# Mutational analysis of a minibinder against MobC

The target is mobilization protein MobC from Brucellaceae.

Target sequence: MPAQGHRKPVHSRRDKQMTFWVTAAERDRIRENAERAGVSPSAFVRGLALGKPMTAKPQGEAKELLRQLNRIGNNLQQLQRHAHMIGPSVFECLTHVYARVDAALAQWATGAVSIVLAPELITRLAHAGAVVNQLAHQANSRKPVTESDLLCALHDLTEKLLPVMR

Starting binder: DDDDDDDVDDQLARAARQLIAMLLGEADDATLEGITFTVTFQPSDGDGRFLMTIYVTAYYRFLDDN

Structure prediction before any mutation:
Amino acid sequence: MPAQGHRKPVHSRRDKQMTFWVTAAERDRIRENAERAGVSPSAFVRGLALGKPMTAKPQGEAKELLRQLNRIGNNLQQLQRHAHMIGPSVFECLTHVYARVDAALAQWATGAVSIVLAPELITRLAHAGAVVNQLAHQANSRKPVTESDLLCALHDLTEKLLPVMR
Amino acid sequence: DDDDDDDVDDQLARAARQLIAMLLGEADDATLEGITFTVTFQPSDGDGRFLMTIYVTAYYRFLDDN
């Protein structure tokens, strides 16, 4: 019997592998590079794929940025479920902002970005994201969310996204 | 000179990005929640080389099908 019209997230998993030959010198170099970065070889390869090579200093800011972008994306999806109750222009704006967050996630997850992150950029983004999170919580609790408050929060979020997408 | 002699780090970055691109291409309808990597080295018999394997696991979330 279907539950009360609420949908449930479904989780899925996929694996891929690639195998290739390396010399002993190449293996040792990979291990040494990972050691210099303070991570395992697995984390080192992940860092290469998702961003700049981990040479001497791990990209802790990139990890925090990805966490913030994921949190913001989830809250935007929650707000989209309530958009028709808040206002029609809100739905269009949420769709646009969500696409920007998703693009930023893809850029940083695939290593397509070479921007040096200042920690204050992440803090400013996190603050804008917290406002969105509070509005999402209000909407989920059936508390009033005005169109003006949401559009203002989305505008602020959009401005804070620009520096991390270049 | 140095473009043809890409070091192993550049080769690894390209391989890992290719694996990610293949996983993302297969997940058109799902939200990617996370990616994990496992790297192993297995010695080859007799020639001083190692078989390197990069395993990439992608975790996806989607709402109810249909």

All structures and binding outcomes described here are computational predictions, and none comes from an experiment.

## 1. L23R and I54W

L23R lies in the binder's helix and I54W in its second strand. The starting design has no reliable pose, so neither original residue has defined contacts. On evaluation, this variant is predicted to bind more weakly than the start. It also lacks a reliable pose, leaving the decline unexplained, and is discarded.

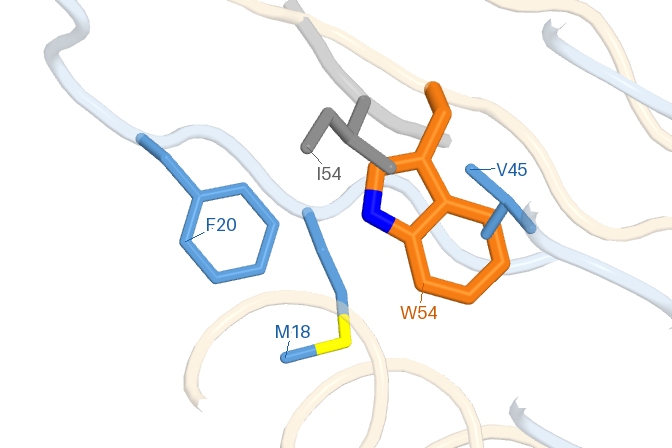
I54W with target M18, F20 and V45; close-ups show the old side chain in gray, the new one in orange and target residues in blue. Here and below, any dashes link polar atoms that lie close in one sampled model; the text counts only contacts that most of the models share.

## 2. D7W and F62E

D7W alters the binder's N-terminal loop and F62E its second strand, both still without defined contacts. When they are modeled, the stability of the complex is essentially unaffected. W7 finds no consistent partner and E62 only grazes target V10, so they probably add little. The starting design is retained.

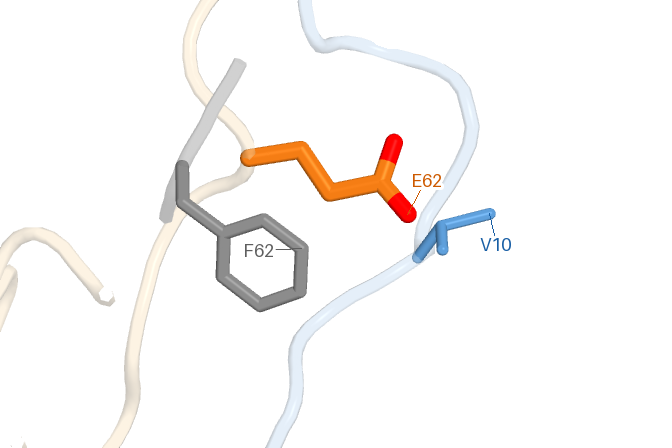
F62E with target V10.

## 3. D9F and A58M

D9F removes a charge from the helix and A58M lengthens a second-strand side chain, again with no established contacts to lose. The variant is expected to gain affinity and becomes the best design so far.

F9 packs against target R29, I30, N33, F44 and L48, while M58 forms a backbone hydrogen bond with target R14. An aromatic ring plausibly suits this partly hydrophobic pocket better than aspartate, although the two mutations are not separated.

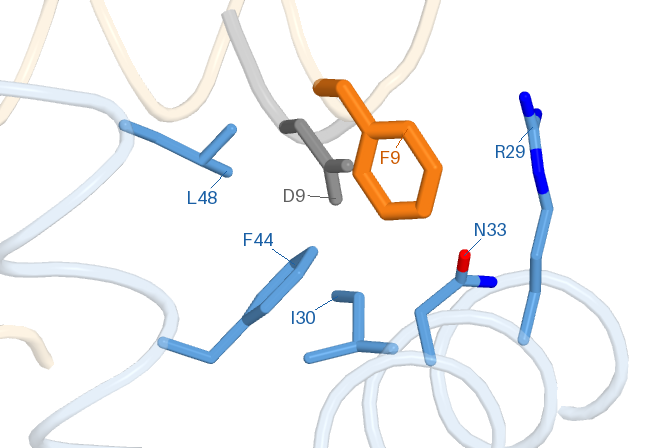
D9F with target R29, I30, N33, F44 and L48.

## 4. L12Q and E33Q

L12Q replaces a helix residue that packs against target F20, I30 and L48. E33Q neutralizes a first-strand residue that hydrogen-bonds to target H11. In their presence, predicted binding appears greatly diminished. No reliable pose remains, and both are dropped. A long polar side chain may fit poorly against that nonpolar patch, but losing the E33 charge could also matter.

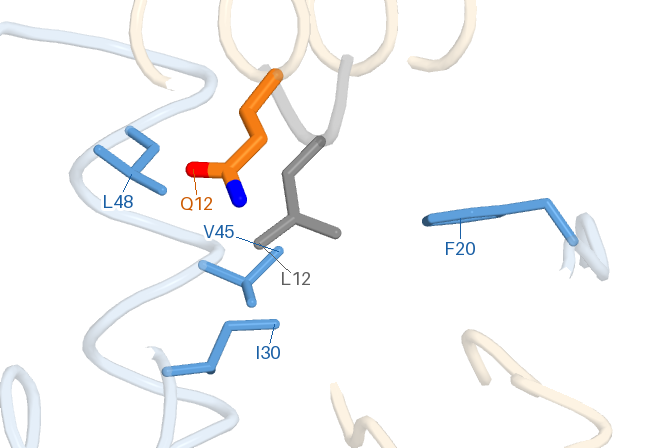
L12Q with target F20, I30, V45 and L48.

## 5. I54Y and M58Q

I54Y and M58Q affect second-strand residues whose backbones pair with target M18 and R14, respectively. I54 also packs against target F20 and V45. Applied to the best design so far, the mutations strongly disfavor modeled binding. The pose becomes uncertain and the variant is rejected. Tryptophan at 54 also accompanied a decline, suggesting limited room for large aromatics, though neither was tested alone.

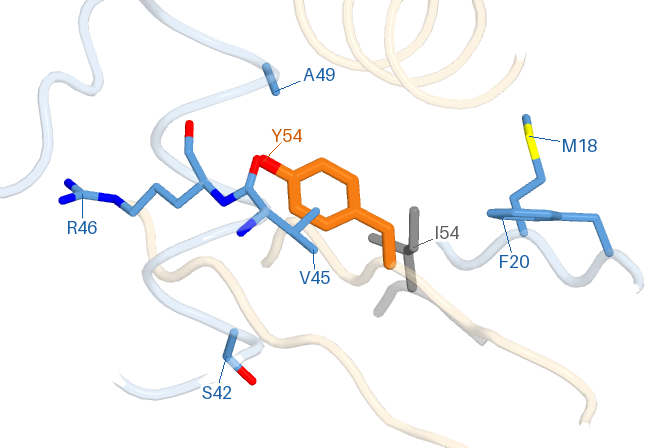
I54Y with target M18, F20, V45 and neighboring residues.

## 6. A27D and V56E

A27D changes a loop residue with no persistent contact, and V56E a second-strand residue whose backbone pairs with target K16. This binder is predicted to bind far more weakly than the best design so far. It has no dependable pose and is set aside. Valine favors β-structure, so glutamate may weaken the pairing strand, although A27D could contribute.

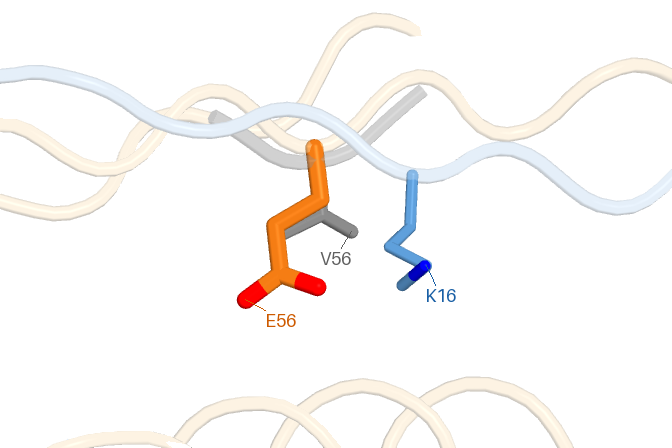
V56E with target K16.

## 7. F9Q and M22W

Both mutations lie in the helix, where F9 occupies the pocket around target I30, F44 and L48, and M22 rests on target K16. When they are modeled, the complex is destabilized. Its pose is no longer well defined, and neither is kept. Losing the ring at 9 is a plausible cause, consistent with variant 3, but the bulk of W22 may also interfere.

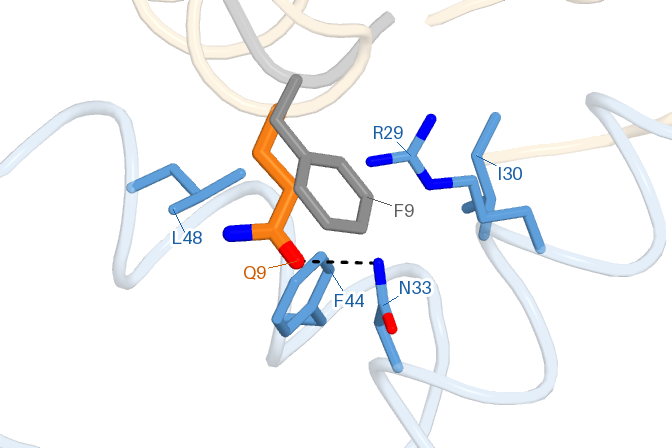
F9Q with target R29, I30, N33, F44 and L48.

## 8. Q11R and Y60F

Q11R adds a charge at a helix position with no stable contact. Y60F removes a hydroxyl from a second-strand residue that pairs with the backbone of target S12 and packs on target R14. The variant is expected to gain affinity, and both mutations are carried forward.

R11 forms a salt bridge with target E26 and a hydrogen bond to the backbone of target W21. F60 preserves the tyrosine's contacts, making the arginine's reach and charge the likelier, though unproven, explanation.

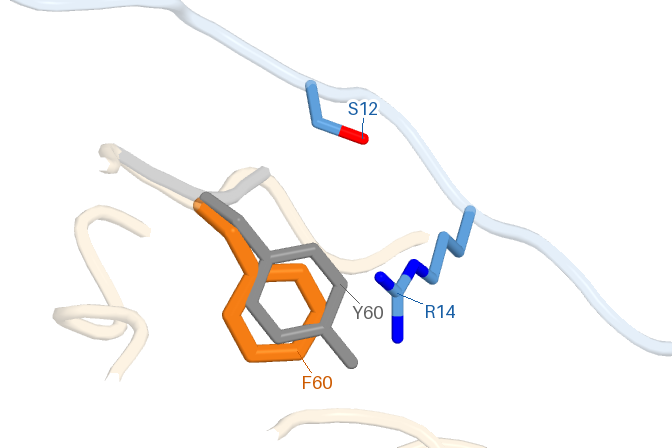
Y60F with target S12 and R14.

## 9. L24I and F50G

L24I changes a helix residue with no lasting target contact. F50G removes a second-strand side chain that packs on target A24 and R27. With these mutations, predicted binding appears sharply diminished, and they are discarded.

I24 remains disengaged. G50 still pairs with the backbone of target V22 but loses the packing, and binder F41 loses contact with target I30. The ring probably supports this end of the interface, and glycine may also loosen the strand.

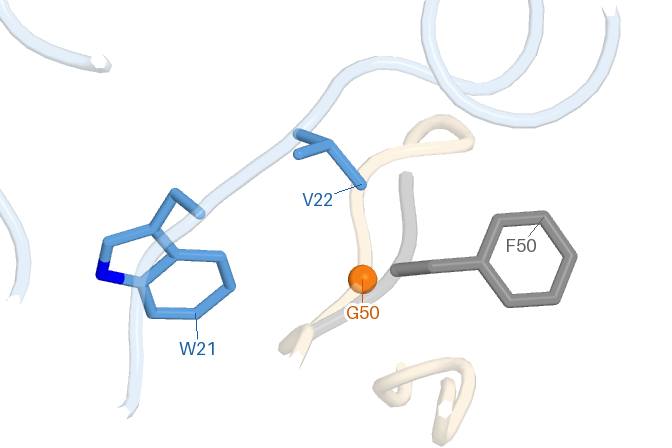
F50G with target W21 and V22.

## 10. V39L and F60A

V39L enlarges a first-strand residue that packs on target S42 and V45, while F60A removes the ring resting on target R14. Applied together, they strongly disfavor computed binding and are not retained.

L39 packs on target P41 and V45, keeping the backbone hydrogen bond to target S42. A60 keeps its backbone pairing but no longer covers target R14. Elsewhere, binder I54 and L63 lose packing on target V45 and R7, while binder L12 gains target V45 and binder T57 hydrogen-bonds to target D15. Either the missing ring or repacking around L39 could explain the loss.

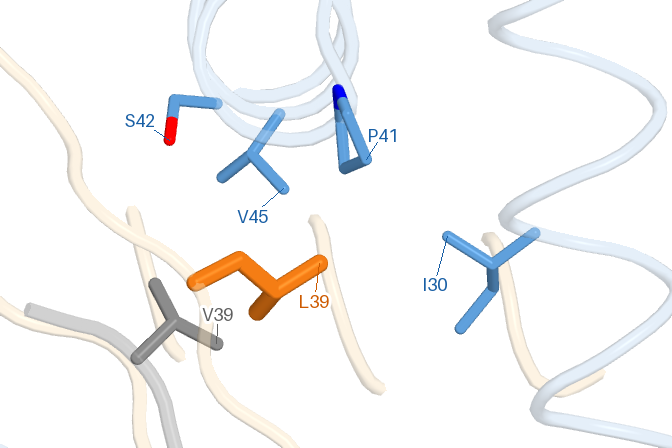
V39L with target I30, P41, S42 and V45.

## 11. I35D and R61V

I35D alters a first-strand residue whose backbone hydrogen-bonds to target R46. R61V shortens a second-strand residue lying against target P9 and H11. This binder is predicted to bind more strongly and becomes the best design so far.

D35 forms a salt bridge with target R46, and V61 retains the arginine's packing, although binder M22 loses contact with target K16. Charge complementarity and valine's preference for strands may both help.

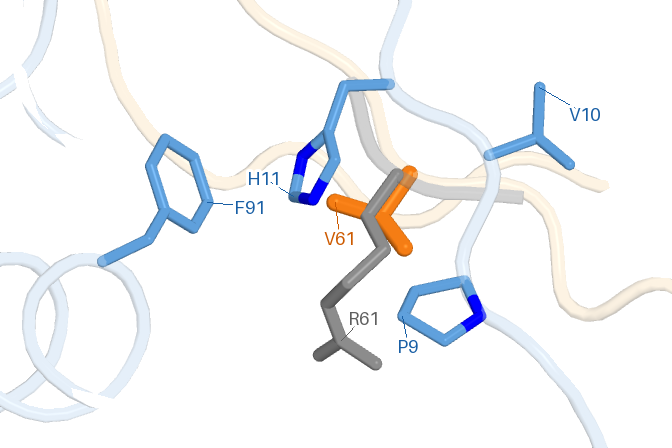
R61V with target P9, V10, H11 and F91.

## 12. A16P and Y59F

A16P affects a helix residue that lightly contacts target V45 and A49, and Y59F a second-strand residue that packs on target R13. When they are modeled, the complex is greatly destabilized. No reliable pose emerges and the pair is rejected. Proline lacks the amide hydrogen needed within a helix, making it a likelier cause than the lost hydroxyl.

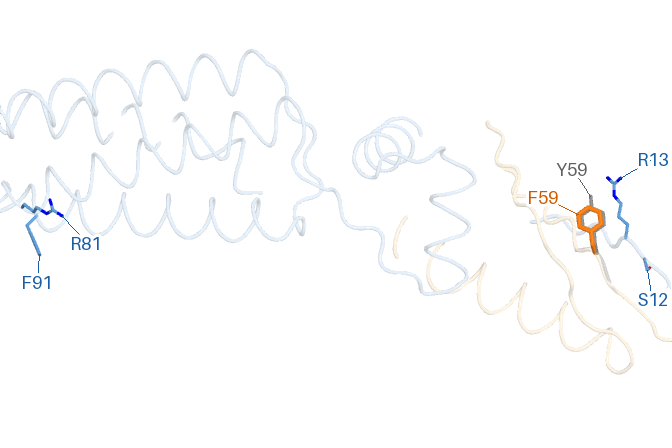
Y59F with target S12, R13, R81 and F91.

## 13. G34I and F50Y

G34I adds a side chain at a first-strand position with no regular target contact. F50Y adds a hydroxyl to the ring packed on target A24 and R27. The variant is expected to lose much of its affinity and is dropped.

Y50 keeps its contacts and adds a hydrogen bond to target R27, while I34 finds no steady partner. However, binder R17 loses its hydrogen bonds to the backbone of target L48 and A49, and binder T53 trades its hydrogen bond to target T19 for packing. Replacing the flexible glycine may distort the binder's fold.

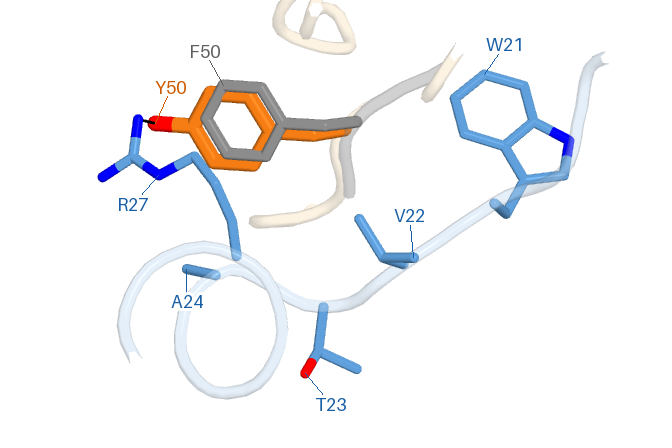
F50Y with target W21, V22, T23, A24 and R27.

## 14. D3F and F50Y

F50Y, at the same contact with target A24 and R27, is now paired with D3F in the disengaged N-terminal loop. In their presence, predicted binding appears essentially unaffected, and the best design so far stands. F3 makes no consistent contact, and Y50 again hydrogen-bonds to target R27. Tyrosine thus seems tolerated, which points to G34I as the liability in variant 13.

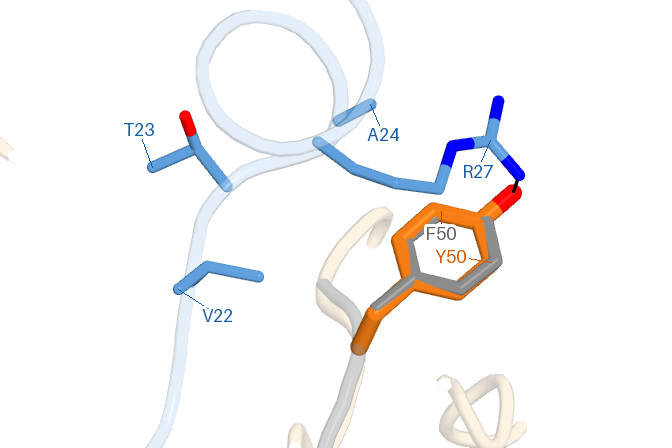
F50Y with target V22, T23, A24 and R27.

## 15. F37L and Y55D

F37L replaces a first-strand ring packed on target R46, and Y55D a second-strand ring packed on target Q17. Applied to the best design so far, they strongly disfavor modeled binding. The variant has no trustworthy pose and is discarded. Flat rings can pack well against long polar side chains, and aspartate is a poor strand former, so either mutation could be responsible.

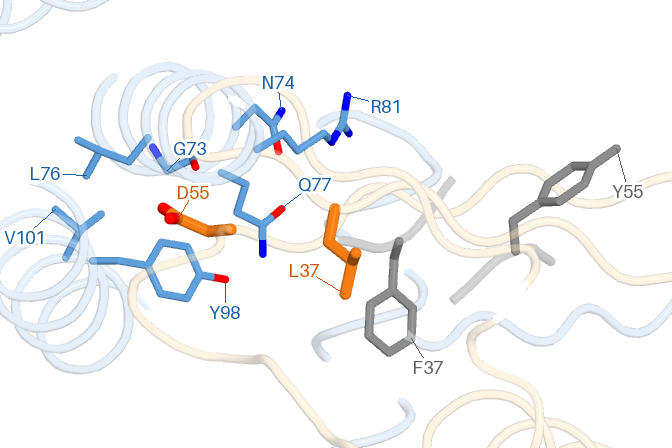
F37L and Y55D with target residues including N74, Q77, R81 and Y98.

## 16. L12S and Y59L

L12S shrinks the helix residue packed against target F20, I30 and L48, and Y59L replaces the ring on target R13. This binder is predicted to bind more strongly, and both mutations are adopted.

Binder S12 now contacts target V45, L59 keeps the packing on target R13, and binder L63 gains contact with target P9. Serine may let the helix settle where the longer glutamine could not, but the contacts do not clearly explain the gain, and Y59L may contribute.

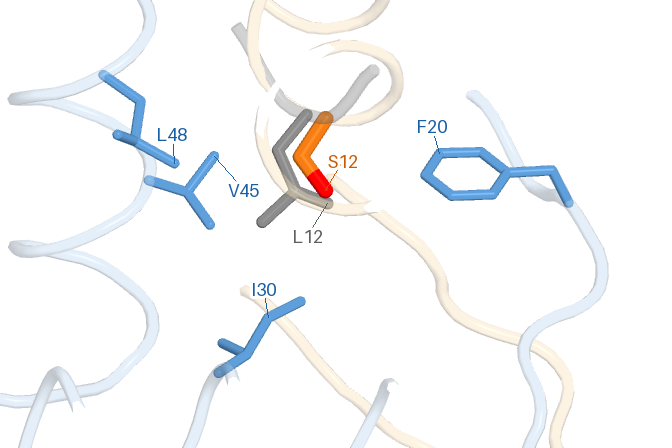
L12S with target F20, I30, V45 and L48.

## 17. F50Y and D64P

F50Y again modifies the ring on target A24 and R27. D64P changes a residue at the end of the second strand that pairs with the backbone of target K8 and packs on target V10. When they are modeled, the stability of the complex is about the same, and neither is carried forward.

Y50 hydrogen-bonds to target R27 as before. P64 exchanges the aspartate's contacts for packing on target H6, and binder F62 loses packing on target S12. This end of the strand may tolerate fraying, or small gains and losses may cancel.

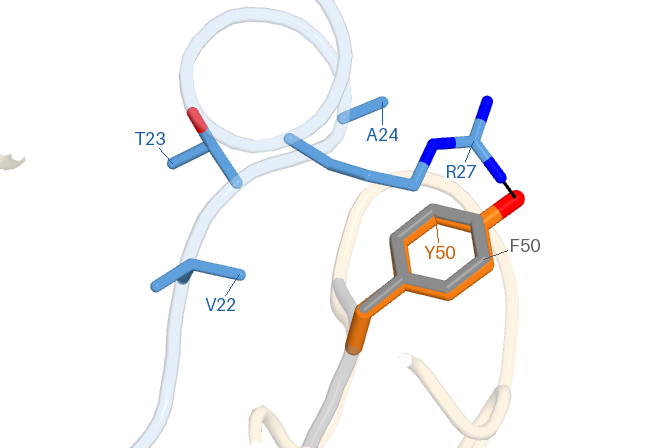
F50Y with target V22, T23, A24 and R27.

## Final design and target preferences

The best design overall is variant 16, which carries D9F, Q11R, L12S, I35D, A58M, Y59L, Y60F and R61V. It has a confidently modeled interface and is predicted to bind far more strongly than the start.

Final binder: DDDDDDDVFDRSARAARQLIAMLLGEADDATLEGDTFTVTFQPSDGDGRFLMTIYVTMLFVFLDDN

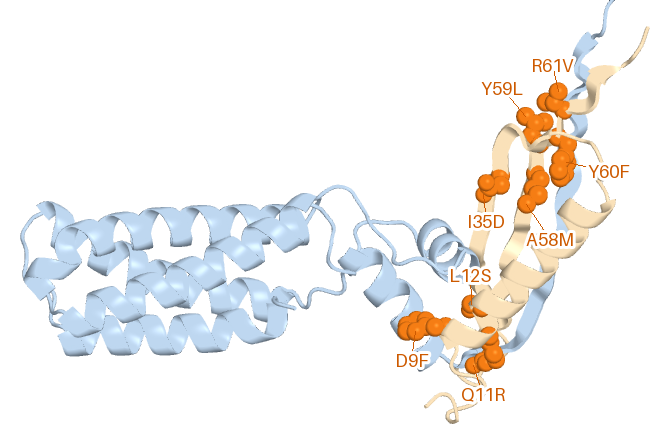
The final complex, with the target in pale blue, the binder in pale orange and side chains that differ from the start as orange spheres.

The predictions favor a binder that extends the target's β-strand, with the even-numbered binder positions from 50 to 64 pairing antiparallel with target V22 through K8. Along this strand, they favor aromatic rings at 50 and 60 to cover target R27 and R14, isoleucine at 54 against target F20, and valine at 56. Aliphatic side chains serve at 58, 59 and 61.

On the binder's helix, the preferred residues are phenylalanine at 9 for the pocket around target I30, F44 and L48, arginine at 11 opposite target E26, and a small side chain such as serine at 12. In the first strand, aspartate at 35 and phenylalanine at 37 engage target R46.

The predictions argue against proline within the helix, a bulky residue at 34, large aromatics at 54, acidic residues at 55 or 56, and removing the rings at 9, 50 or 60. Because every variant pairs two mutations, these single-position preferences remain inferences.